Biochemist: The target is a nucleoside 2-deoxyribosyltransferase from the Parcubacteria group: MKIYLSYKFTGEKRTVLKTDLNAIIHTLEAADHTVFCAFQQEGLFQQHHYTAKQIIDSSLPHLRAADILLAYIKSNDKSEGMLLEIGYAYALKKPIYAAIRQGVATRYISTMANQVIRYKSLKQLQSQLSALSPLV

The starting design is an 82-residue minibinder: DLADKLFDIMLAAFKAAGGDADKFFDLFKKDVHQQIENGLPLDQAQFDAYVDALRKNFDFDEPGKVSQDEAFELFDRLDNEL

A model of the two together, with the target as the first chain:
Amino acid sequence: MKIYLSYKFTGEKRTVLKTDLNAIIHTLEAADHTVFCAFQQEGLFQQHHYTAKQIIDSSLPHLRAADILLAYIKSNDKSEGMLLEIGYAYALKKPIYAAIRQGVATRYISTMANQVIRYKSLKQLQSQLSALSPLV
Amino acid sequence: DLADKLFDIMLAAFKAAGGDADKFFDLFKKDVHQQIENGLPLDQAQFDAYVDALRKNFDFDEPGKVSQDEAFELFDRLDNEL
């Protein structure tokens, strides 16, 4: 599948986020998926001084072309960008998979998702993602 | 799995602490120590040292308080150490 990976950005926690996203992408690629994740283009965005609008505009064509949106949700504090992407995928009728940390409250996201994957640790999530398949 | 069990203990300790950081760490250590006595394959002194180091070095948003998101971050750092 072509997967659009949506995530929450947290500034000072970038090295942890980078490690998490690289592990998820590697797991999905090892299962013969292709992944678009805007975090991989961070250096280009910084080098060319991209505005928030330019980042969104550069990412939305990839979301439209993807087979699914996968939301990586590890905490209750959600970013505006992730919520906009989920709303756009929902309006497009794009299948939404939500990987949601156990104990995180996600009233709208869990209702809008076609599949919810609950996890505790990143290793547990990777095991579940290695078996990820199209819904129908 | 050790990581999943520590997560369950951490989350229960966070809920019981009601956002108080001192209570959270005290309950988390207490409950893990009890599980070590019951056979959890973890060195108590090593566990306590990692938790104490993480607590000391963590930049809490509000002194004496811990949010659920902060507890998740502390767990993720602890899991990475173990």

How does it sit?

Structural biologist: Every structure and binding outcome here comes from computation, not measurement. The binder leans mainly on its first and fourth helices. In the first, Asp4 meets target Lys120, Ser121 and Gln124, Phe7 lies against Arg101, Gln102 and Lys120, and Asp8 forms a salt bridge with Lys120. In the fourth, Gln68 and Asp69 reach the target loop around Asn76, Phe72 covers target Ser75, Arg101 and Val104, and Asp76 pairs with Arg101.

Biochemist: Were the binder to carry Phe72 to Asn, how would it fare against that parent?

Structural biologist: Worse, by prediction. Asn72 still touches target Arg101 and hydrogen-bonds to the Lys74 backbone, but gives up Ser75 and Val104. A small amide probably cannot replace the ring's broad packing surface. Phe72 stays.

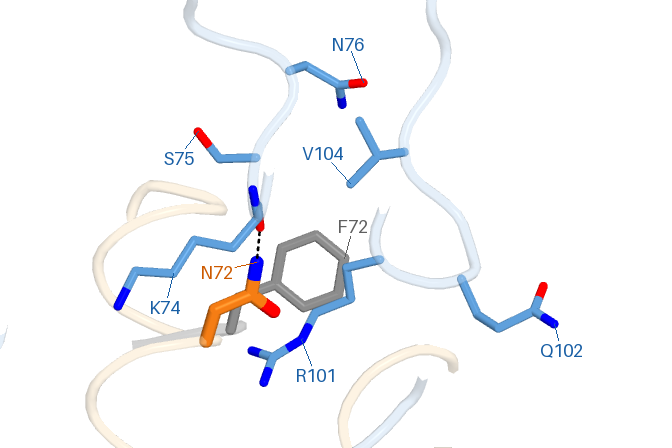
Binder Phe72 (gray) to Asn (orange), with target residues in blue, including Lys74, Ser75, Arg101 and Val104. The close-ups each come from a single predicted structure, whose polar contacts are dashed; the text follows the consensus of the predictions, so the two can differ.

Biochemist: Does Asp8 to Pro with Phe14 to Val gain or lose affinity?

Structural biologist: It gains predicted affinity and becomes the parent. Pro8 gives up the salt bridge to target Lys120, and neither residue at binder position 14 makes steady contact. The binder shifts: its Asp4 now pairs with Lys120, and its Asp1 and Asp4 hydrogen-bond to target Gln124. Proline can bend a helix, which might reseat this one, but neither change is tested alone.

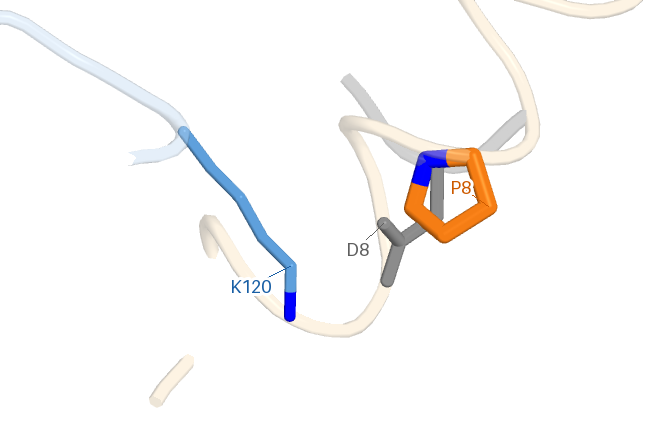
Binder Asp8 to Pro, with target Lys120.

Biochemist: Does binding get worse or better with Tyr replacing Phe7?

Structural biologist: Better, the prediction says, so Tyr7 is carried forward. The ring still lies against target Arg101, Gln102 and Lys120, and the residue now hydrogen-bonds to the Gln102 backbone. Tyrosine's hydroxyl plausibly adds a polar anchor without sacrificing packing.

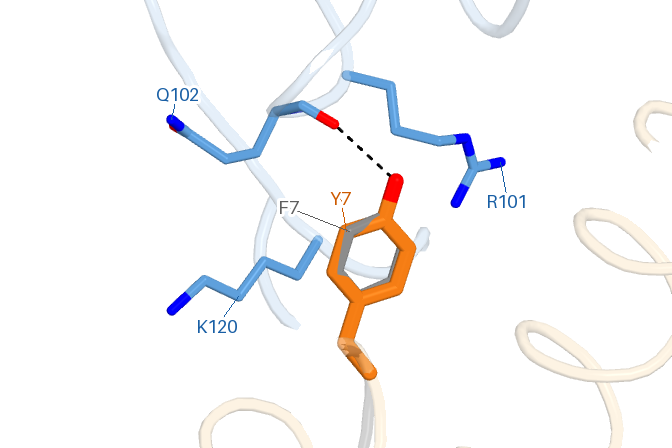
Binder Phe7 to Tyr, with target Arg101, Gln102 and Lys120.

Biochemist: Does the Asp4 to Ser mutant bind less or more avidly than the parent?

Structural biologist: Far less avidly, as modelled, with no reliable placement on the target. Asp4, in the first helix, bridges to target Lys120 and hydrogen-bonds to Gln124. Serine is shorter and uncharged, so it presumably cannot do both jobs.

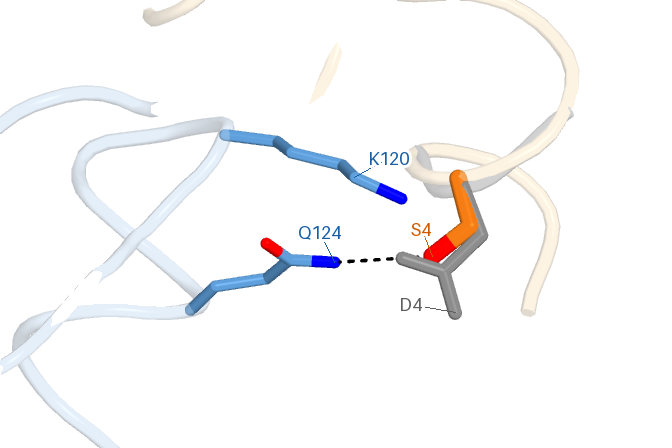
Binder Asp4 to Ser, with target Lys120 and Gln124.

Biochemist: Would you keep or drop Asp4 to Lys with Leu82 to Phe?

Structural biologist: Drop it; predicted binding suffers badly, and the docking is uncertain. Lysine would bring a positive charge toward target Lys120, while the binder's terminal Leu82 only grazes target Lys123. Given the serine result, I suspect the lost acid, though Phe82 may contribute.

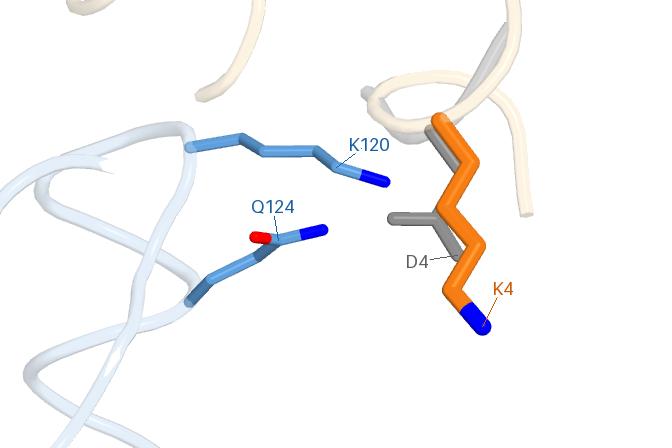
Binder Asp4 to Lys, overlaid on the parent's pose, with target Lys120 and Gln124.

Biochemist: How would a binder with Phe72 to Gln and Asp79 to Trp fare?

Structural biologist: Much worse than the parent in the prediction, with no dependable pose. The fourth helix loses both the ring against target Ser75 and Arg101 and the aspartate that hydrogen-bonds to Ser121 beside Lys123. Either the polar glutamine or the bulky tryptophan could be responsible.

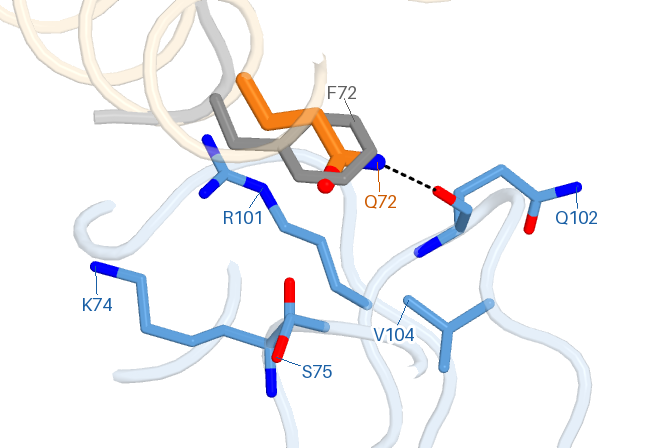
Binder Phe72 to Gln, with target residues including Ser75 and Arg101.

Biochemist: Is affinity gained or lost with Tyr7 to Phe and Asp59 to Leu?

Structural biologist: Computed affinity falls steeply. Phe7 keeps its packing but loses the bond to the target Gln102 backbone, and binder Asp69 and Phe72 let go of target Ser75. Leu59, in a loop, retains its backbone bond to target Lys13. The result fits the earlier preference for tyrosine, but leucine's share is unknown.

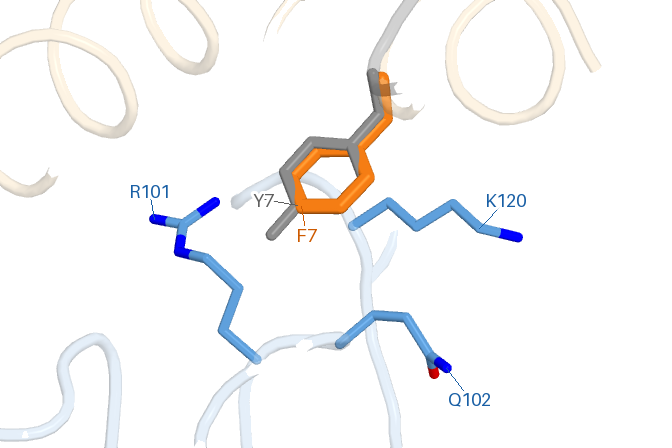
Binder Tyr7 to Phe, with target Arg101, Gln102 and Lys120.

Biochemist: Is binding worse or better with Asp76 to Glu?

Structural biologist: Far worse by prediction, and the binder finds no convincing seat. Asp76, in the fourth helix, pairs with target Arg101, nestles against Ser121 and Leu122, and hydrogen-bonds to the Leu122 backbone, despite target Asp20 lying close. Glutamate keeps the charge, so its extra methylene probably spoils a tight fit.

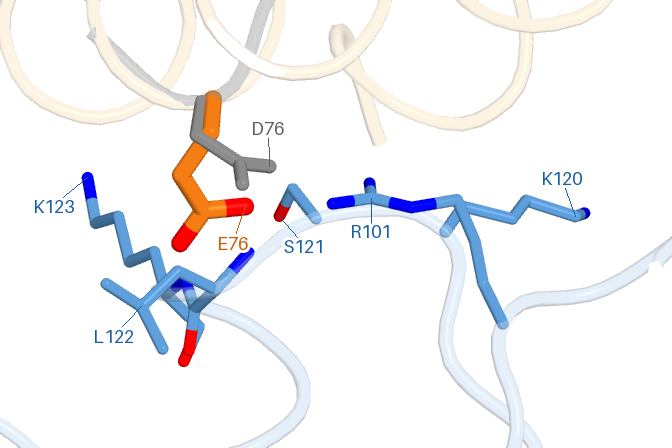
Binder Asp76 to Glu, overlaid on the parent's pose, with target Arg101, Ser121 and Leu122.

Biochemist: Does Phe58 to Leu with Asp76 to Val bind less or more avidly?

Structural biologist: Much less avidly, by computation, again without a trustworthy pose. Phe58, in a binder loop, only brushes target Lys13. Valine can supply neither Asp76's salt bridge to target Arg101 nor its side-chain hydrogen bonding, making it the likelier cause, though the changes are not separated.

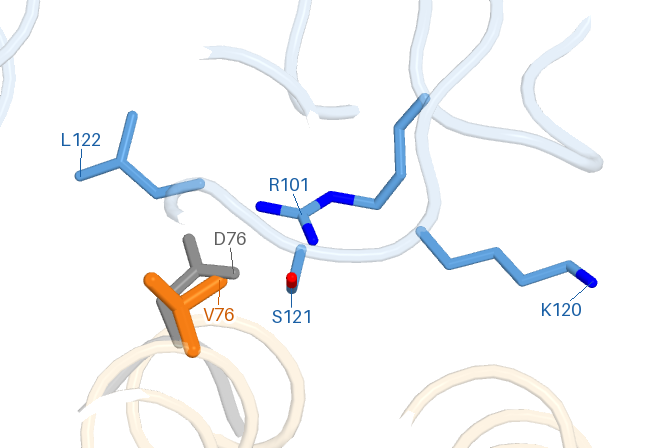
Binder Asp76 to Val, overlaid on the parent's pose, with target Arg101, Ser121 and Leu122.

Biochemist: Keep or drop Glu73 to Tyr with Arg77 to Ile?

Structural biologist: Drop it; modelled binding is far weaker. Both sit in the fourth helix. Tyr73 rests against target Val16 as glutamate does, but Ile77 makes no lasting contact where arginine pairs with target Asp20. That missing salt bridge is the apparent cost, though tyrosine's bulk could also matter.

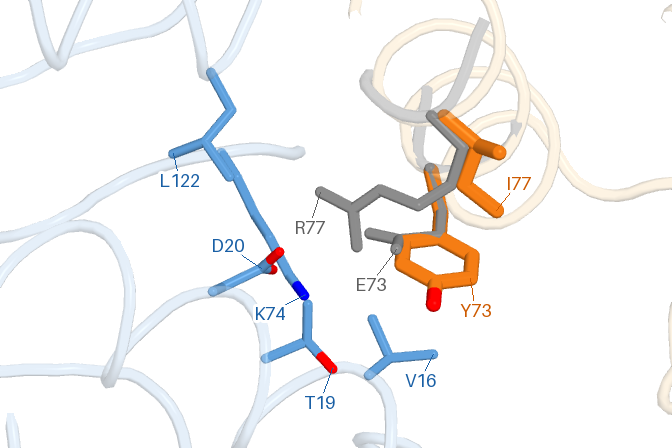
Binder Glu73 to Tyr and Arg77 to Ile, with target residues including Val16, Thr19 and Asp20.

Biochemist: Were the binder to carry Asp59 to Glu and Glu73 to Ala, how would it compare?

Structural biologist: It is predicted to do better, and becomes the parent. Glu59 keeps the backbone bond to target Lys13, and Ala73 only skims target Val16. Meanwhile binder Phe58 settles against Lys13 and Val16, and binder Glu70 against Lys13. The smaller alanine may make room for them, but the credit belongs to the pair.

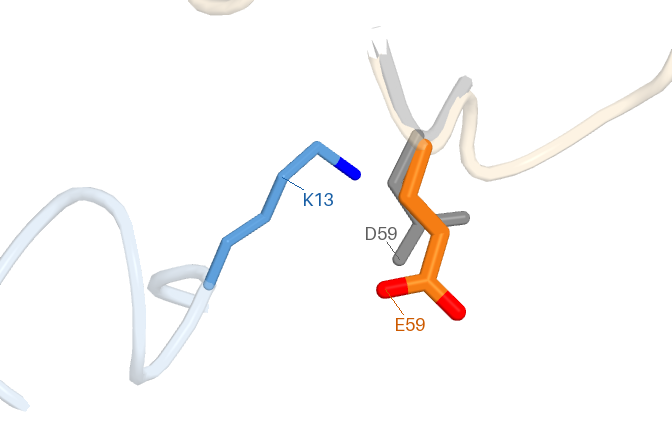
Binder Asp59 to Glu, with target Lys13.

Biochemist: Does Arg77 to Trp with Asp79 to Tyr gain or lose affinity?

Structural biologist: It loses a great deal of predicted affinity. Trp77 forfeits arginine's salt bridge to target Asp20 and its bond to the Val16 backbone. Tyr79 touches target Ser121 but loses the hydrogen bonds to Ser121 and Lys123. The binder shifts, and its Phe58 leaves the target. Large rings seem poor substitutes for these polar links.

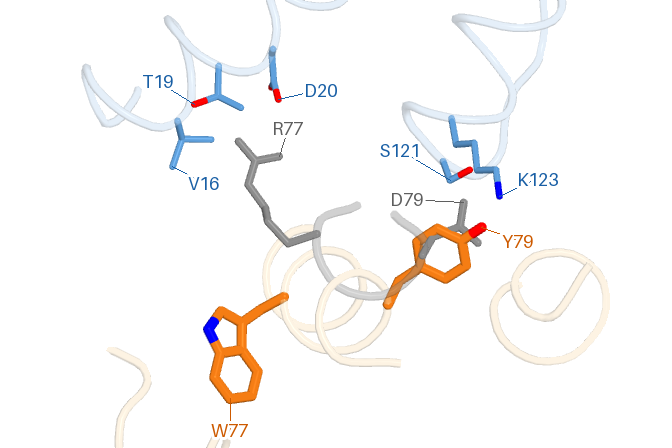
Binder Arg77 to Trp and Asp79 to Tyr, with target Val16, Asp20, Ser121 and Lys123.

Biochemist: And is binding worse or better with Arg77 to Met and Asp79 to Thr?

Structural biologist: Much worse, the modelling suggests. Met77 just grazes target Val16, Thr79 merely rests against Ser121, and the same polar links vanish. These residues are smaller than the aromatics, so bulk alone is unlikely to explain both results; the lost charges and hydrogen bonds fit better.

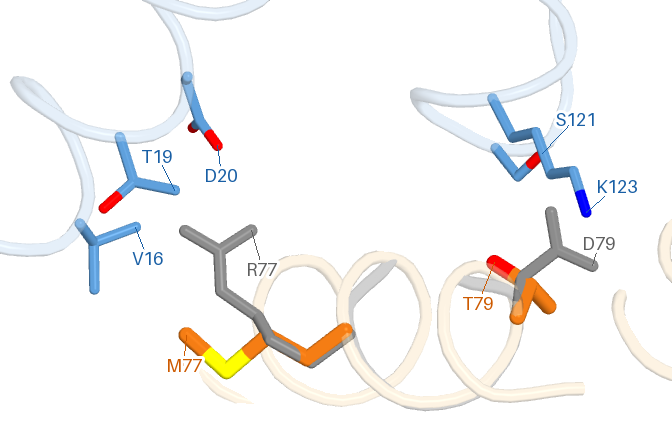
Binder Arg77 to Met and Asp79 to Thr, with target Val16, Asp20, Ser121 and Lys123.

Biochemist: Does Pro8 to Asp with Asp79 to Glu bind less or more avidly?

Structural biologist: Far less avidly, as computed. Asp8 regains its salt bridge to target Lys120, but binder Asp4 loses its own, and binder Asp1 and Ala3 leave target Gln124. Glu79 makes only glancing contact with target Ser121, Leu122 and Lys123. Competition for the lysine, an overlong acid at 79, or both could explain it.

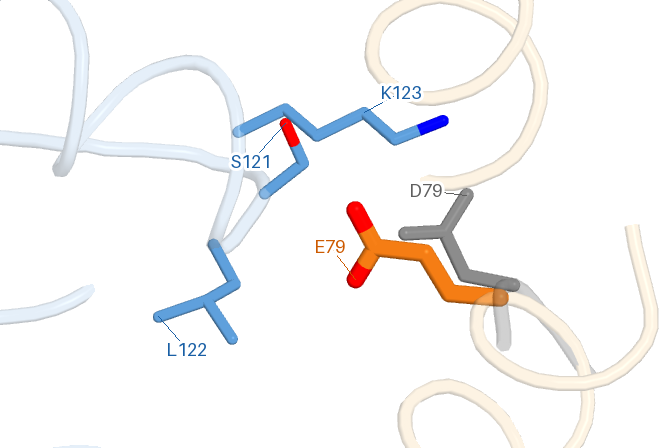
Binder Asp79 to Glu, with the parent overlaid on the mutant's pose, beside target Ser121, Leu122 and Lys123.

Biochemist: Would you keep Ala3 to Val with Phe72 to Ser?

Structural biologist: I would drop it; predicted binding suffers. Val3, in the first helix, touches target Lys120 as well as Gln124. Ser72 retains target Arg101 but loses Ser75, and binder Asp69 also loses its bond to Ser75. That echoes the asparagine result, although valine may share the blame.

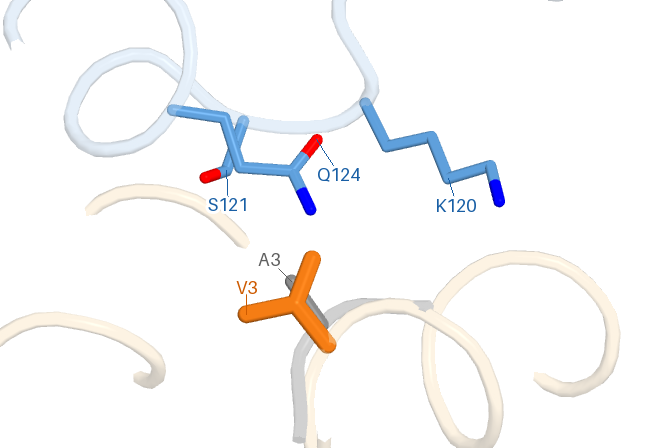
Binder Ala3 to Val, with target Lys120, Ser121 and Gln124.

Biochemist: How would Ala3 to Val fare alone?

Structural biologist: Worse than the parent, by prediction. Valine meets target Gln124 just as alanine does, and binder Ala73 gains packing against target Val16, so the contacts do not explain the decline. Valine's weaker preference for helices is one possibility. Ala3 stays.

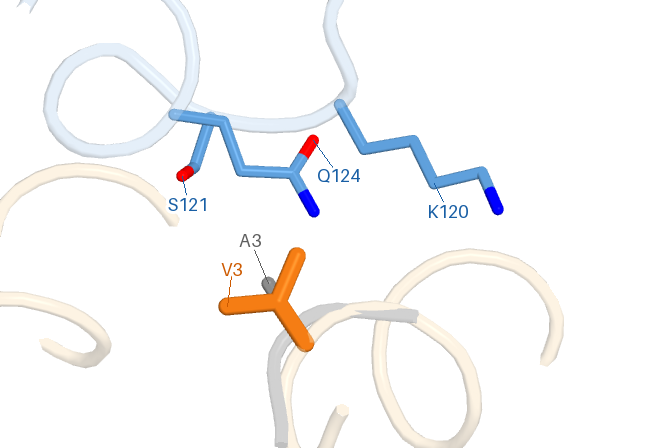
Binder Ala3 to Val as a single change, with target Lys120, Ser121 and Gln124.

Biochemist: Which design comes out best overall?

Structural biologist: The one carrying Tyr7, Pro8, Val14, Glu59 and Ala73, predicted to bind far better than the start, with a confidently modelled interface: DLADKLYPIMLAAVKAAGGDADKFFDLFKKDVHQQIENGLPLDQAQFDAYVDALRKNFEFDEPGKVSQDEAFALFDRLDNEL

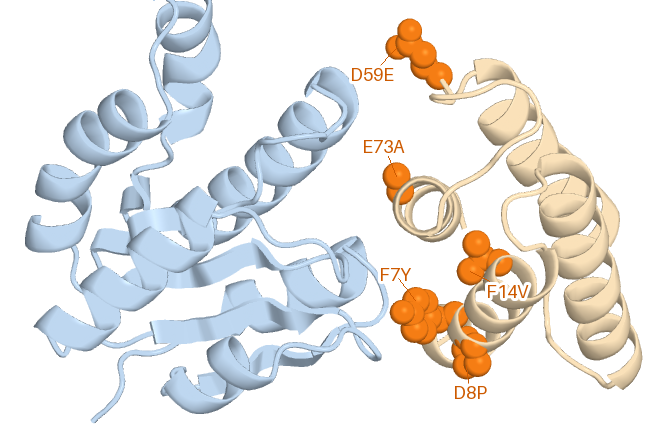
The final complex, with the target pale blue, the binder pale orange and side chains that differ from the start as orange spheres.

Biochemist: So what does this target want from a binder?

Structural biologist: In the binder's first helix, the predictions favor a small alanine at 3, an acid at 4 for target Lys120 and Gln124, and tyrosine at 7 to pack against Arg101 while bonding to the Gln102 backbone. In the fourth, they favor phenylalanine at 72 over target Ser75 and Arg101, and specifically aspartate at 76 for Arg101 and the Leu122 backbone.

From paired changes, and so less certainly, they favor arginine at 77 for target Asp20, aspartate at 79 for Ser121, Pro8 with Val14, and Glu59 with Ala73, which accompanies closer packing around target Lys13 and Val16.

They argue against small or polar replacements for Phe72, longer acids in place of Asp76 or Asp79, and trading the charges at 4, 76, 77 or 79 for neutral side chains. Added contact alone is a poor guide: the modelled interface appears to depend on well-placed rings and charges with the right reach.